Interviewer: How can a small protein hold a surface that mixes greasy side chains and strand backbone with charged loops? That is the problem at this site on pyrroloquinoline quinone biosynthesis protein PqqD from Rathayibacter, and the candidate is a 90-residue minibinder.

Target: MEYGASGLLTASSRAWRKAASIAVIEETSKVTLLELDHEESRPLVLTGSALAVWNEIDGVSSQEDIARHLAGAFNRGRAAILEDVSAFLVQLADAHIIVSAAEASVDAARRAS

Starting binder: NLINYKMKILKFLLEMPADKKLLEAINKIIEDSGLKIKITDYIIFESSDDKPEMIVKIKIEFPESVDNIDMMKAAKKVHKKIKEVIKEFE

Backbone model:
């Protein structure tokens, strides 16, 4: 079985890391973020569950790992939490706030010009 | 109130004493900004293309009267100016 066994494509693409150029203001109950390399980027304010998800992004945790860690804290069904976490991570990736490990490796290799 | 961020700088033009020139250019931007900005660290390493890269960590302090959105806009302006200056070294 090649799914999962080809860790360079599958396992890395499911782990998320924070982008390299993000301005961060941390406060007790919120974080304010701005991605710095894309002109269209706008400030994001994360509180509550969104902040909890942001704090779980560590470059090695999958969306399933993040959902599992947060299930008790949110007192919700695990399937619903996974759906919400997955949708939020897609939004962050679309905003260039996070990248997969595979995408980060490709970008590093292509930065020659 | 503090902003911390990192930026990568492609150093293909920095193999000379350009580290000092780059830091001087960044310090000029800092002085011209009127902001309390400090470069807290920098790391020089070779990229996958055998070109040196520099990661610069920057801390910007703002008066408490400046809200988070305005702090972010200012940080983006500083980042953009630094990137423009770096292009002169490329």
């Amino acid at each position: 079985m090649e799914y999962g066994a080809s860790g360079l494509l599958t396992a890395s693409s499911r782990a998320w890391r924070k982008a390299a150029s993000i301005a961060v203001i941390e406060e007790t109950s919120k974080v304010t973020l701005l991605e710095l390399d894309h002109e269209e980027s706008r400030p994001l304010v994360l509180t509550g569950s969104a902040l909890a998800v942001w704090n779980e992004i560590d470059g090695v945790s999958s969306q399933e790992d993040i959902a599992r860690h947060l299930a008790g804290a949110f007192n919700r069904g695990r399937a619903a939490i996974l759906e919400d976490v997955s949708a939020f991570l897609v939004q962050l990736a679309d905003a260039h706030i996070i990248v997969s490990a595979a995408e980060a490796s490709v970008d590093a290799a292509r930065r020659a010009s | 109130n503090l902003i911390n961020y990192k930026m990568k700088i492609l150093k293909f033009l920095l193999e000379m004493p350009a580290d000092k020139k780059l830091l001087e250019a960044i310090n000029k931007i800092i002085e011209d900004s009127g902001l309390k900005i400090k470069i807290t660290d920098y790391i020089i390493f070779e990229s996958s293309d055998d070109k040196p890269e520099m990661i610069v960590k920057i801390k910007i302090e703002f008066p408490e009267s400046v809200d988070n959105i305005d702090m972010m806009k200012a940080a983006k302006k500083v980042h953009k100016k630094i990137k423009e200056v770096i292009k002169e070294f490329e």

Designer: Every structure and outcome here is computed, and none is measured. Each variant is compared with the template, the best design so far.

Interviewer: What does isoleucine in place of the binder's His79, on helix 2, do?

Designer: It is predicted to be damaging. Histidine rests against target Leu36 and hydrogen-bonds to Asp37. Isoleucine cannot donate that bond, which may matter, though the variant has no reliable pose to inspect.

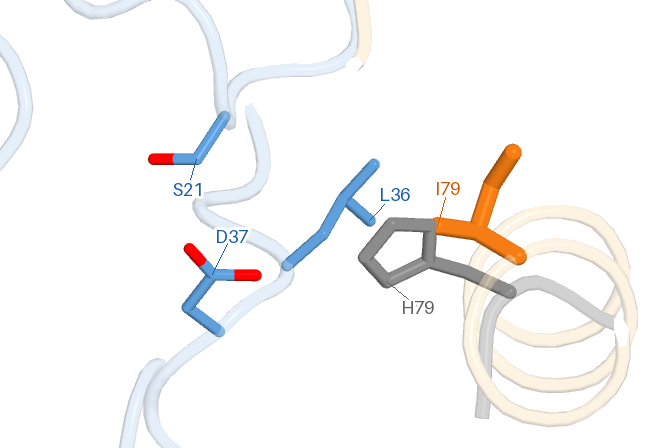
Isoleucine in place of His79 near Ser21, Leu36 and Asp37, with the old side chain gray, the new one orange and target residues blue. Here and below, any dashes link polar atoms that lie close in one sampled model; some don't hold up in repeat predictions, and the text doesn't count them.

Interviewer: And methionine in place of Asn68, on the same helix?

Designer: That is expected to reduce affinity. Asparagine touches target Ile25 and hydrogen-bonds to Glu27 and Thr32. Methionine's placement is uncertain, but it probably cannot satisfy those polar partners.

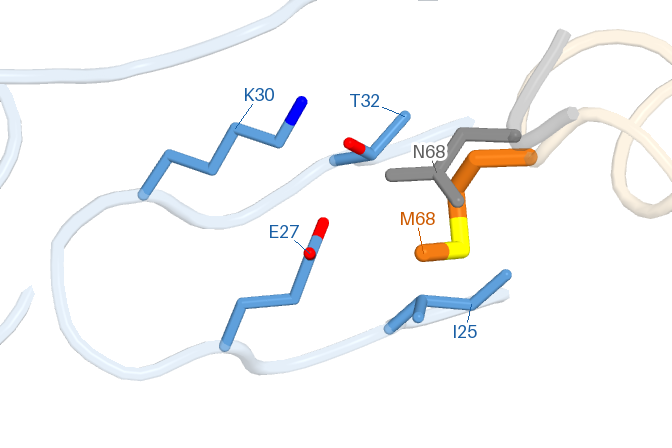
Methionine in place of Asn68, with target Ile25, Glu27 and Thr32.

Interviewer: Phenylalanine in place of Lys76, with valine in place of His79?

Designer: The pair is predicted to be damaging. Lysine lies along target Leu34 and Leu36 and bonds to the His38 backbone. Both mutations remove hydrogen-bond donors, and no dependable pose emerges, but neither can be blamed alone.

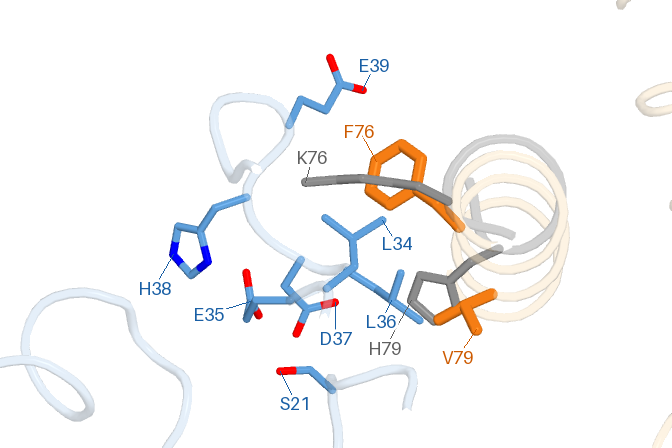
Phenylalanine in place of Lys76 and valine in place of His79, with target Leu34, Leu36, Asp37 and His38.

Interviewer: Tyrosine in place of Leu2, in a loop?

Designer: It is predicted to be tolerated, without benefit. Leucine grazes target Val24 and Ile25, and tyrosine only brushes Ile25. The starting design remains the template.

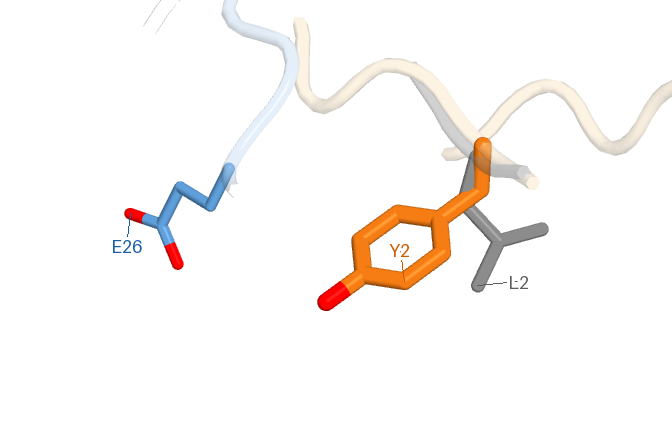
Tyrosine in place of Leu2, with target Glu26.

Interviewer: Lysine in place of loop residue Asp49, plus valine in place of Met72 on helix 2?

Designer: Together they are expected to enhance affinity, and both enter the template. Methionine contacts target Ala23, Val24, Ile25, Thr32, Leu33 and Leu34. Valine gives up Val24 and Leu33 but reaches Pro43 as the binder shifts, and Lys76 gains a bond to the Glu35 backbone. The smaller side chain may seat the helix better. Position 49 makes no lasting contact either way, but its charge reversal could contribute.

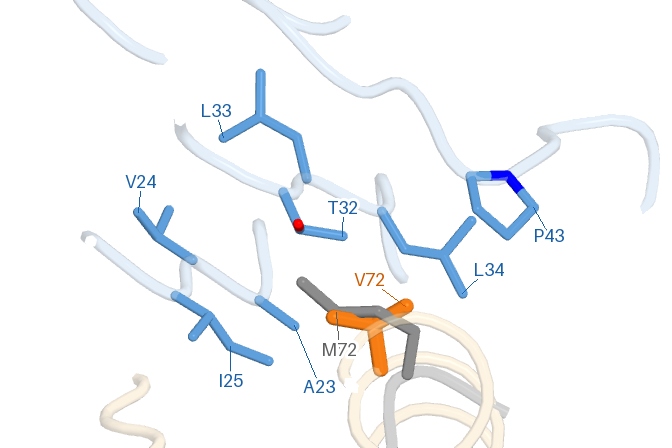
Valine in place of Met72, with target Ala23, Ile25, Leu34 and Pro43.

Interviewer: Glutamine in place of Val72, with tryptophan in place of Lys83, also on helix 2?

Designer: This is predicted to be severely damaging, and no trustworthy pose results. Glutamine would bring a polar amide onto valine's greasy patch, while tryptophan cannot keep lysine's salt bridge to target Asp37. Either could be responsible.

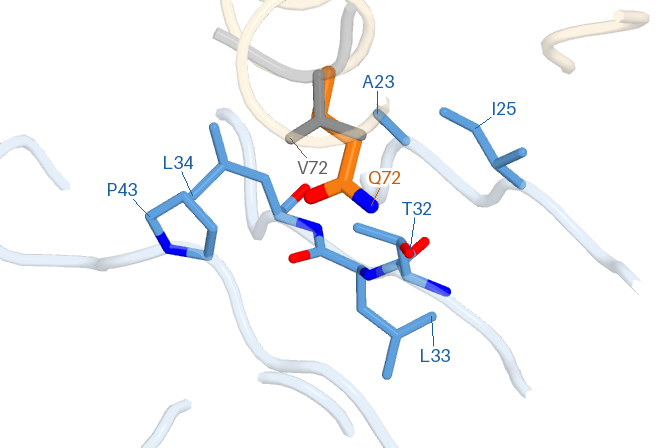
Glutamine in place of Val72, overlaid on the earlier pose, with target Ala23, Ile25 and Leu34.

Interviewer: Threonine in place of Lys11, on strand 1?

Designer: That is expected to enhance affinity greatly, and it joins the template. Lysine hardly reaches target Ile22, whereas the threonine's backbone hydrogen-bonds to the backbone of Val24. Threonine favors extended strands, so it may help the two strands pair. The gain comes despite binder Val72 losing Thr32 and His79 losing its bond to Asp37.

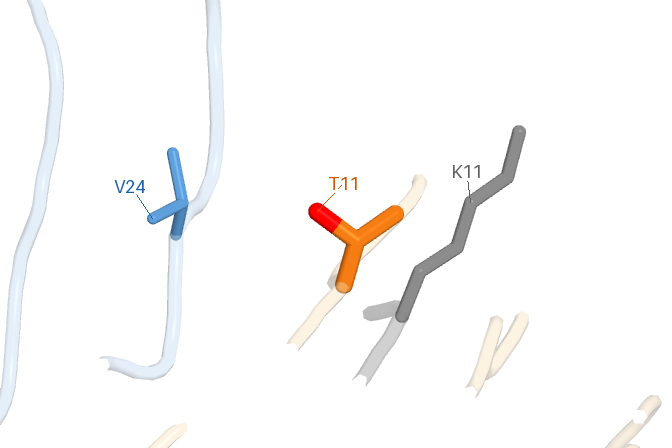
Threonine in place of Lys11, with target Val24.

Interviewer: Methionine in place of both Phe12 on strand 1 and Glu53 on strand 4?

Designer: The pair is predicted to be tolerated, leaving the template as it is. Methionine meets target Leu36 as phenylalanine does, suggesting that a ring is optional. Position 53 stays out of the interface.

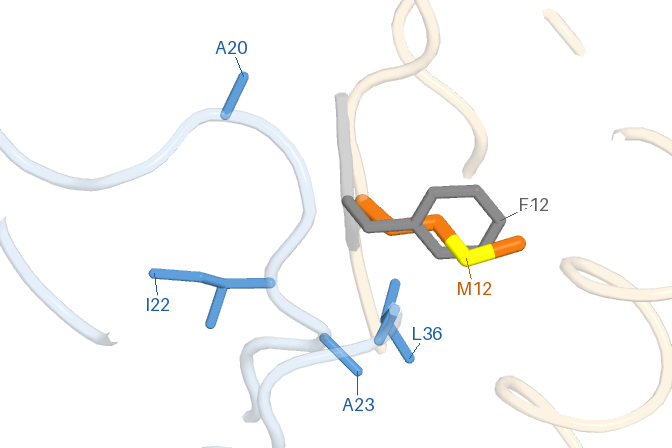
Methionine in place of Phe12, with target Ala23 and Leu36.

Interviewer: Tyrosine in place of Leu10 and isoleucine in place of Thr11?

Designer: These are expected to reduce affinity sharply. Leucine sits against target Ala23 and Ile25, beside threonine's backbone bond, and the variant cannot be placed with confidence. Tyrosine may crowd the strand. Isoleucine also favors strands, but lacks threonine's hydroxyl, so the cause stays open.

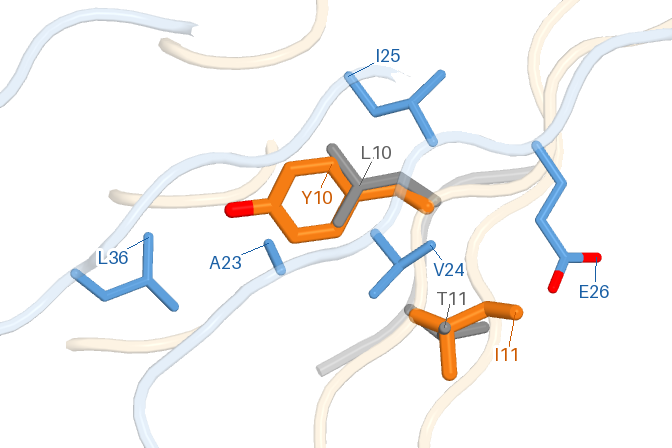
Tyrosine in place of Leu10 and isoleucine in place of Thr11, with target Ala23, Val24 and Ile25.

Interviewer: Glycine in place of Ser47, on strand 3?

Designer: Predicted affinity is essentially unchanged, so the template stands. Neither residue holds the target. Binder His79 gains a hydrogen bond to Ser21, without evident benefit.

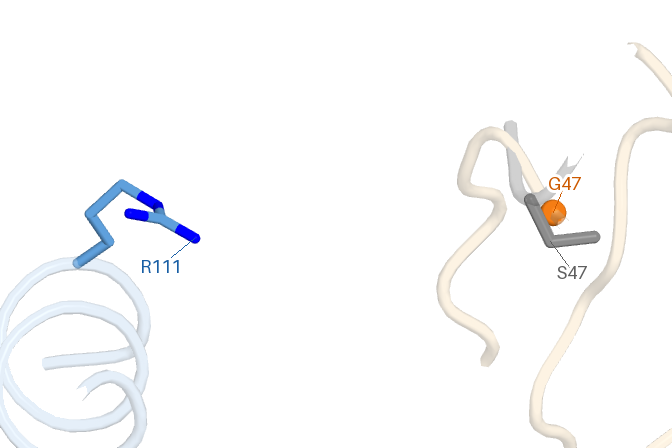
Glycine in place of Ser47, with target Arg111.

Interviewer: Histidine in place of Lys83?

Designer: It is predicted to be tolerated, though it is not adopted. The salt bridge to target Asp37 disappears and nothing replaces it, so that ion pair seems dispensable.

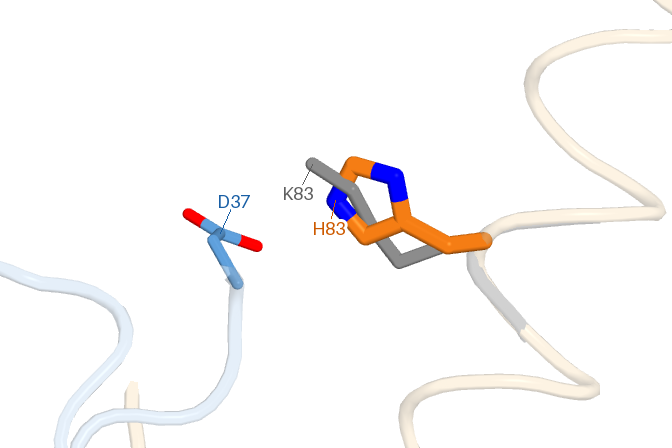
Histidine in place of Lys83, with target Asp37.

Interviewer: Asparagine in place of Glu53, with leucine in place of Ala75 on helix 2?

Designer: The prediction is neutral, and the template stays. Alanine skims target Ala23, while leucine reaches Leu36 and position 53 remains uninvolved. Binder Phe62 also meets Ile25, and Lys73 meets Pro43. These added contacts do not explain the flat result.

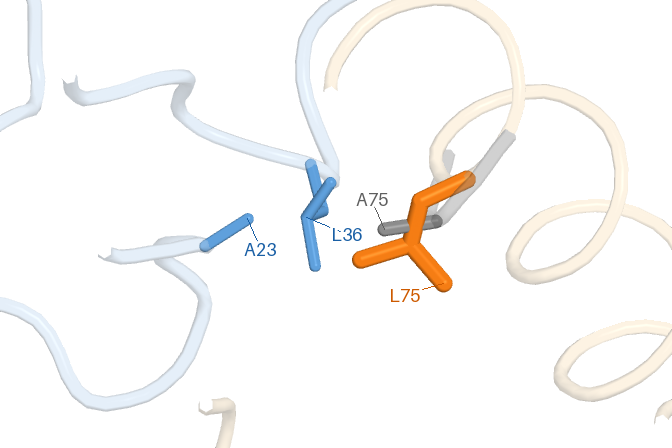
Leucine in place of Ala75, with target Ala23 and Leu36.

Interviewer: Tyrosine in place of Lys73, on that helix?

Designer: This is predicted to be advantageous and is carried forward. Lysine has no stable contact, but tyrosine lies against target Leu34 and Pro43. Its ring probably covers nonpolar surface that the flexible, charged lysine leaves exposed.

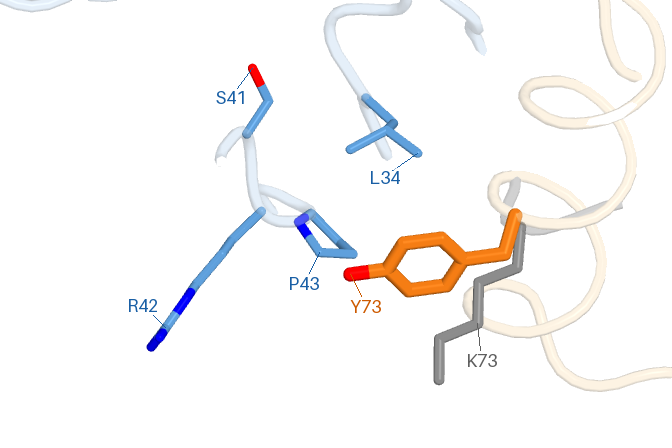
Tyrosine in place of Lys73, with target Leu34 and Pro43.

Interviewer: Then phenylalanine in place of Tyr73?

Designer: Little change in affinity is expected. Phenylalanine keeps both target Leu34 and Pro43, which suggests the ring matters more than the hydroxyl. Tyrosine stays.

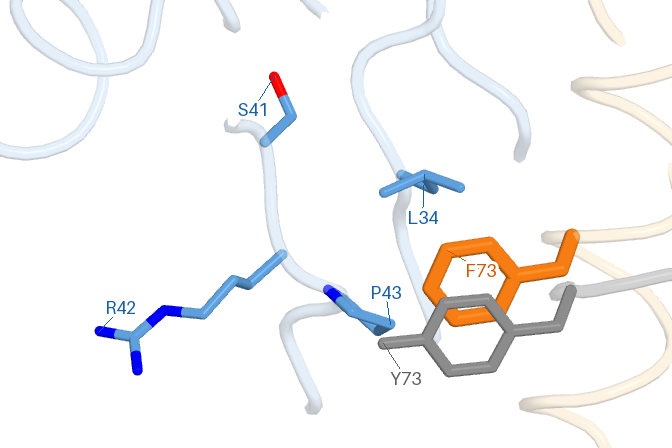
Phenylalanine in place of Tyr73, with target Leu34 and Pro43.

Interviewer: Histidine in place of Glu15, on strand 1?

Designer: The mutation is predicted to be tolerated. Glutamate touches target Ala20 and histidine does not, so that contact appears minor. The template keeps glutamate.

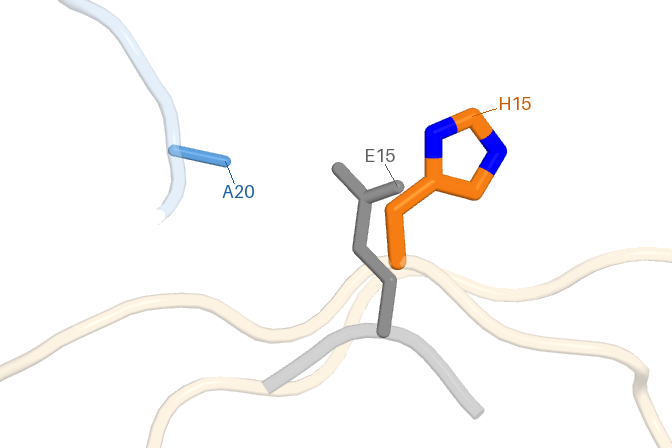
Histidine in place of Glu15, with target Ala20.

Interviewer: Isoleucine in place of Met54 on strand 4, with arginine in place of Lys76?

Designer: They are predicted to make little difference and are not kept. Arginine still lies along target Leu34 and Leu36, but bonds to the backbone of Glu39 and Ser41 instead of Glu35 and His38. Either long, positive side chain seems to suit this loop. Position 54 engages the target in neither form.

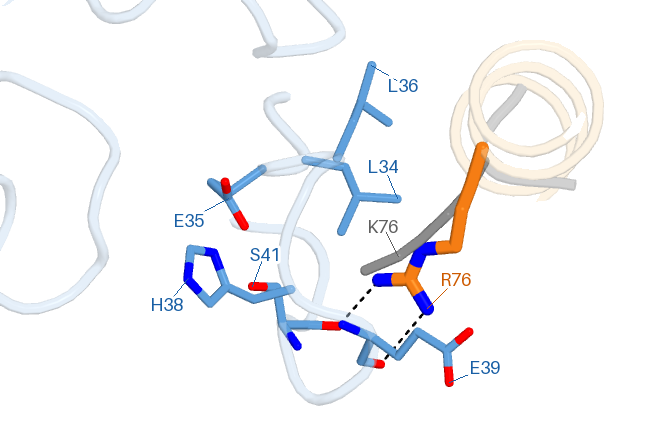
Arginine in place of Lys76, with target Leu34, Leu36, Glu39 and Ser41.

Interviewer: Leucine in place of Ile69, on helix 2?

Designer: That swap is predicted to be tolerated, with no change of template. Both isomers touch target Pro43, so branching seems unimportant here.

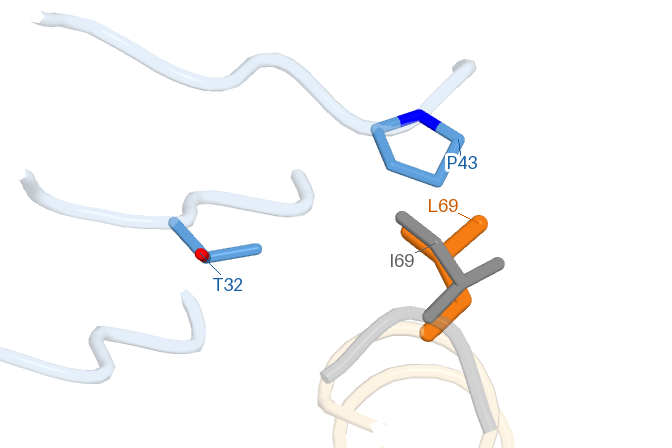
Leucine in place of Ile69, with target Thr32 and Pro43.

Interviewer: Methionine in place of Leu13, on strand 1?

Designer: Affinity is expected to stay about level. Both residues touch target Ala20 and form a backbone hydrogen bond with it, which needs no particular side-chain group. Leucine remains.

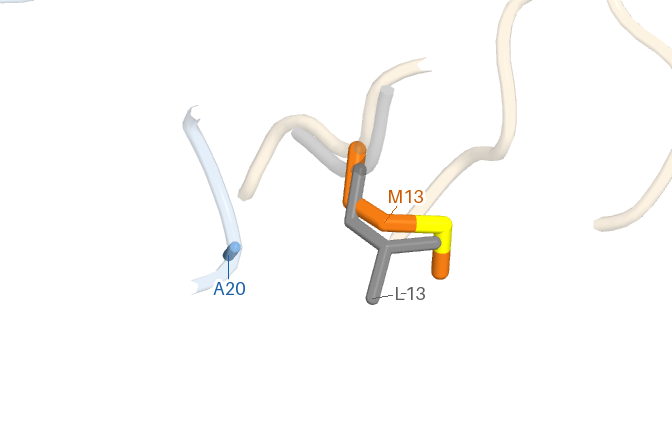
Methionine in place of Leu13, with target Ala20.

Interviewer: Which design comes out best?

Designer: The template carrying Thr11, Lys49, Val72 and Tyr73. It is predicted to bind far better than the start, with a confidently modelled interface.

Final binder: NLINYKMKILTFLLEMPADKKLLEAINKIIEDSGLKIKITDYIIFESSKDKPEMIVKIKIEFPESVDNIDMVYAAKKVHKKIKEVIKEFE

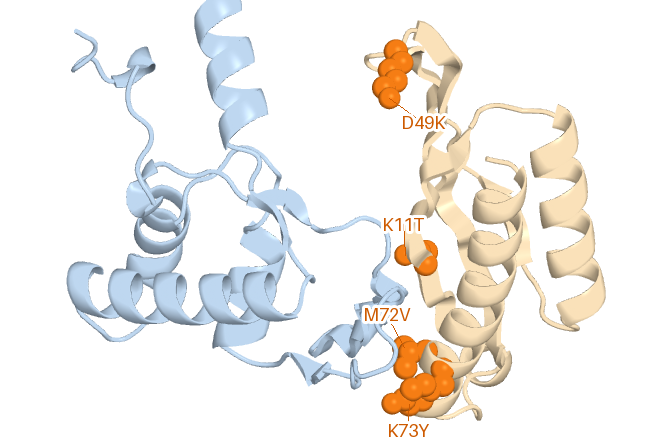
The final complex, with the target pale blue, the binder pale orange and side chains that differ from the start as orange spheres.

Interviewer: What does this target want from a binder?

Designer: The predictions favor a paired strand beside a helix that covers the nonpolar patch. On the binder's strand, Thr11 and Leu13 bond to the backbone of target Val24 and Ala20, while Leu10 and a hydrophobic residue at 12 meet Ala23, Ile25 and Leu36. On the helix, they favor compact valine at 72, an aromatic ring at 73 against target Leu34 and Pro43, and nonpolar residues at 69 and 71.

Around that core, they favor hydrogen-bonding side chains: Asn68 for target Glu27 and Thr32, lysine or arginine at 76 for the loop backbone, and His79, which bonds to Ser21 in the final model. Binder Lys80 and Lys83 pair with Glu39 and Asp37, though the latter bridge looks optional. The predictions argue against greasy replacements at 68 and 79 and, less certainly because those mutations come in pairs, against a greasy residue at 76, a polar one at 72, or added bulk at 10 and 11.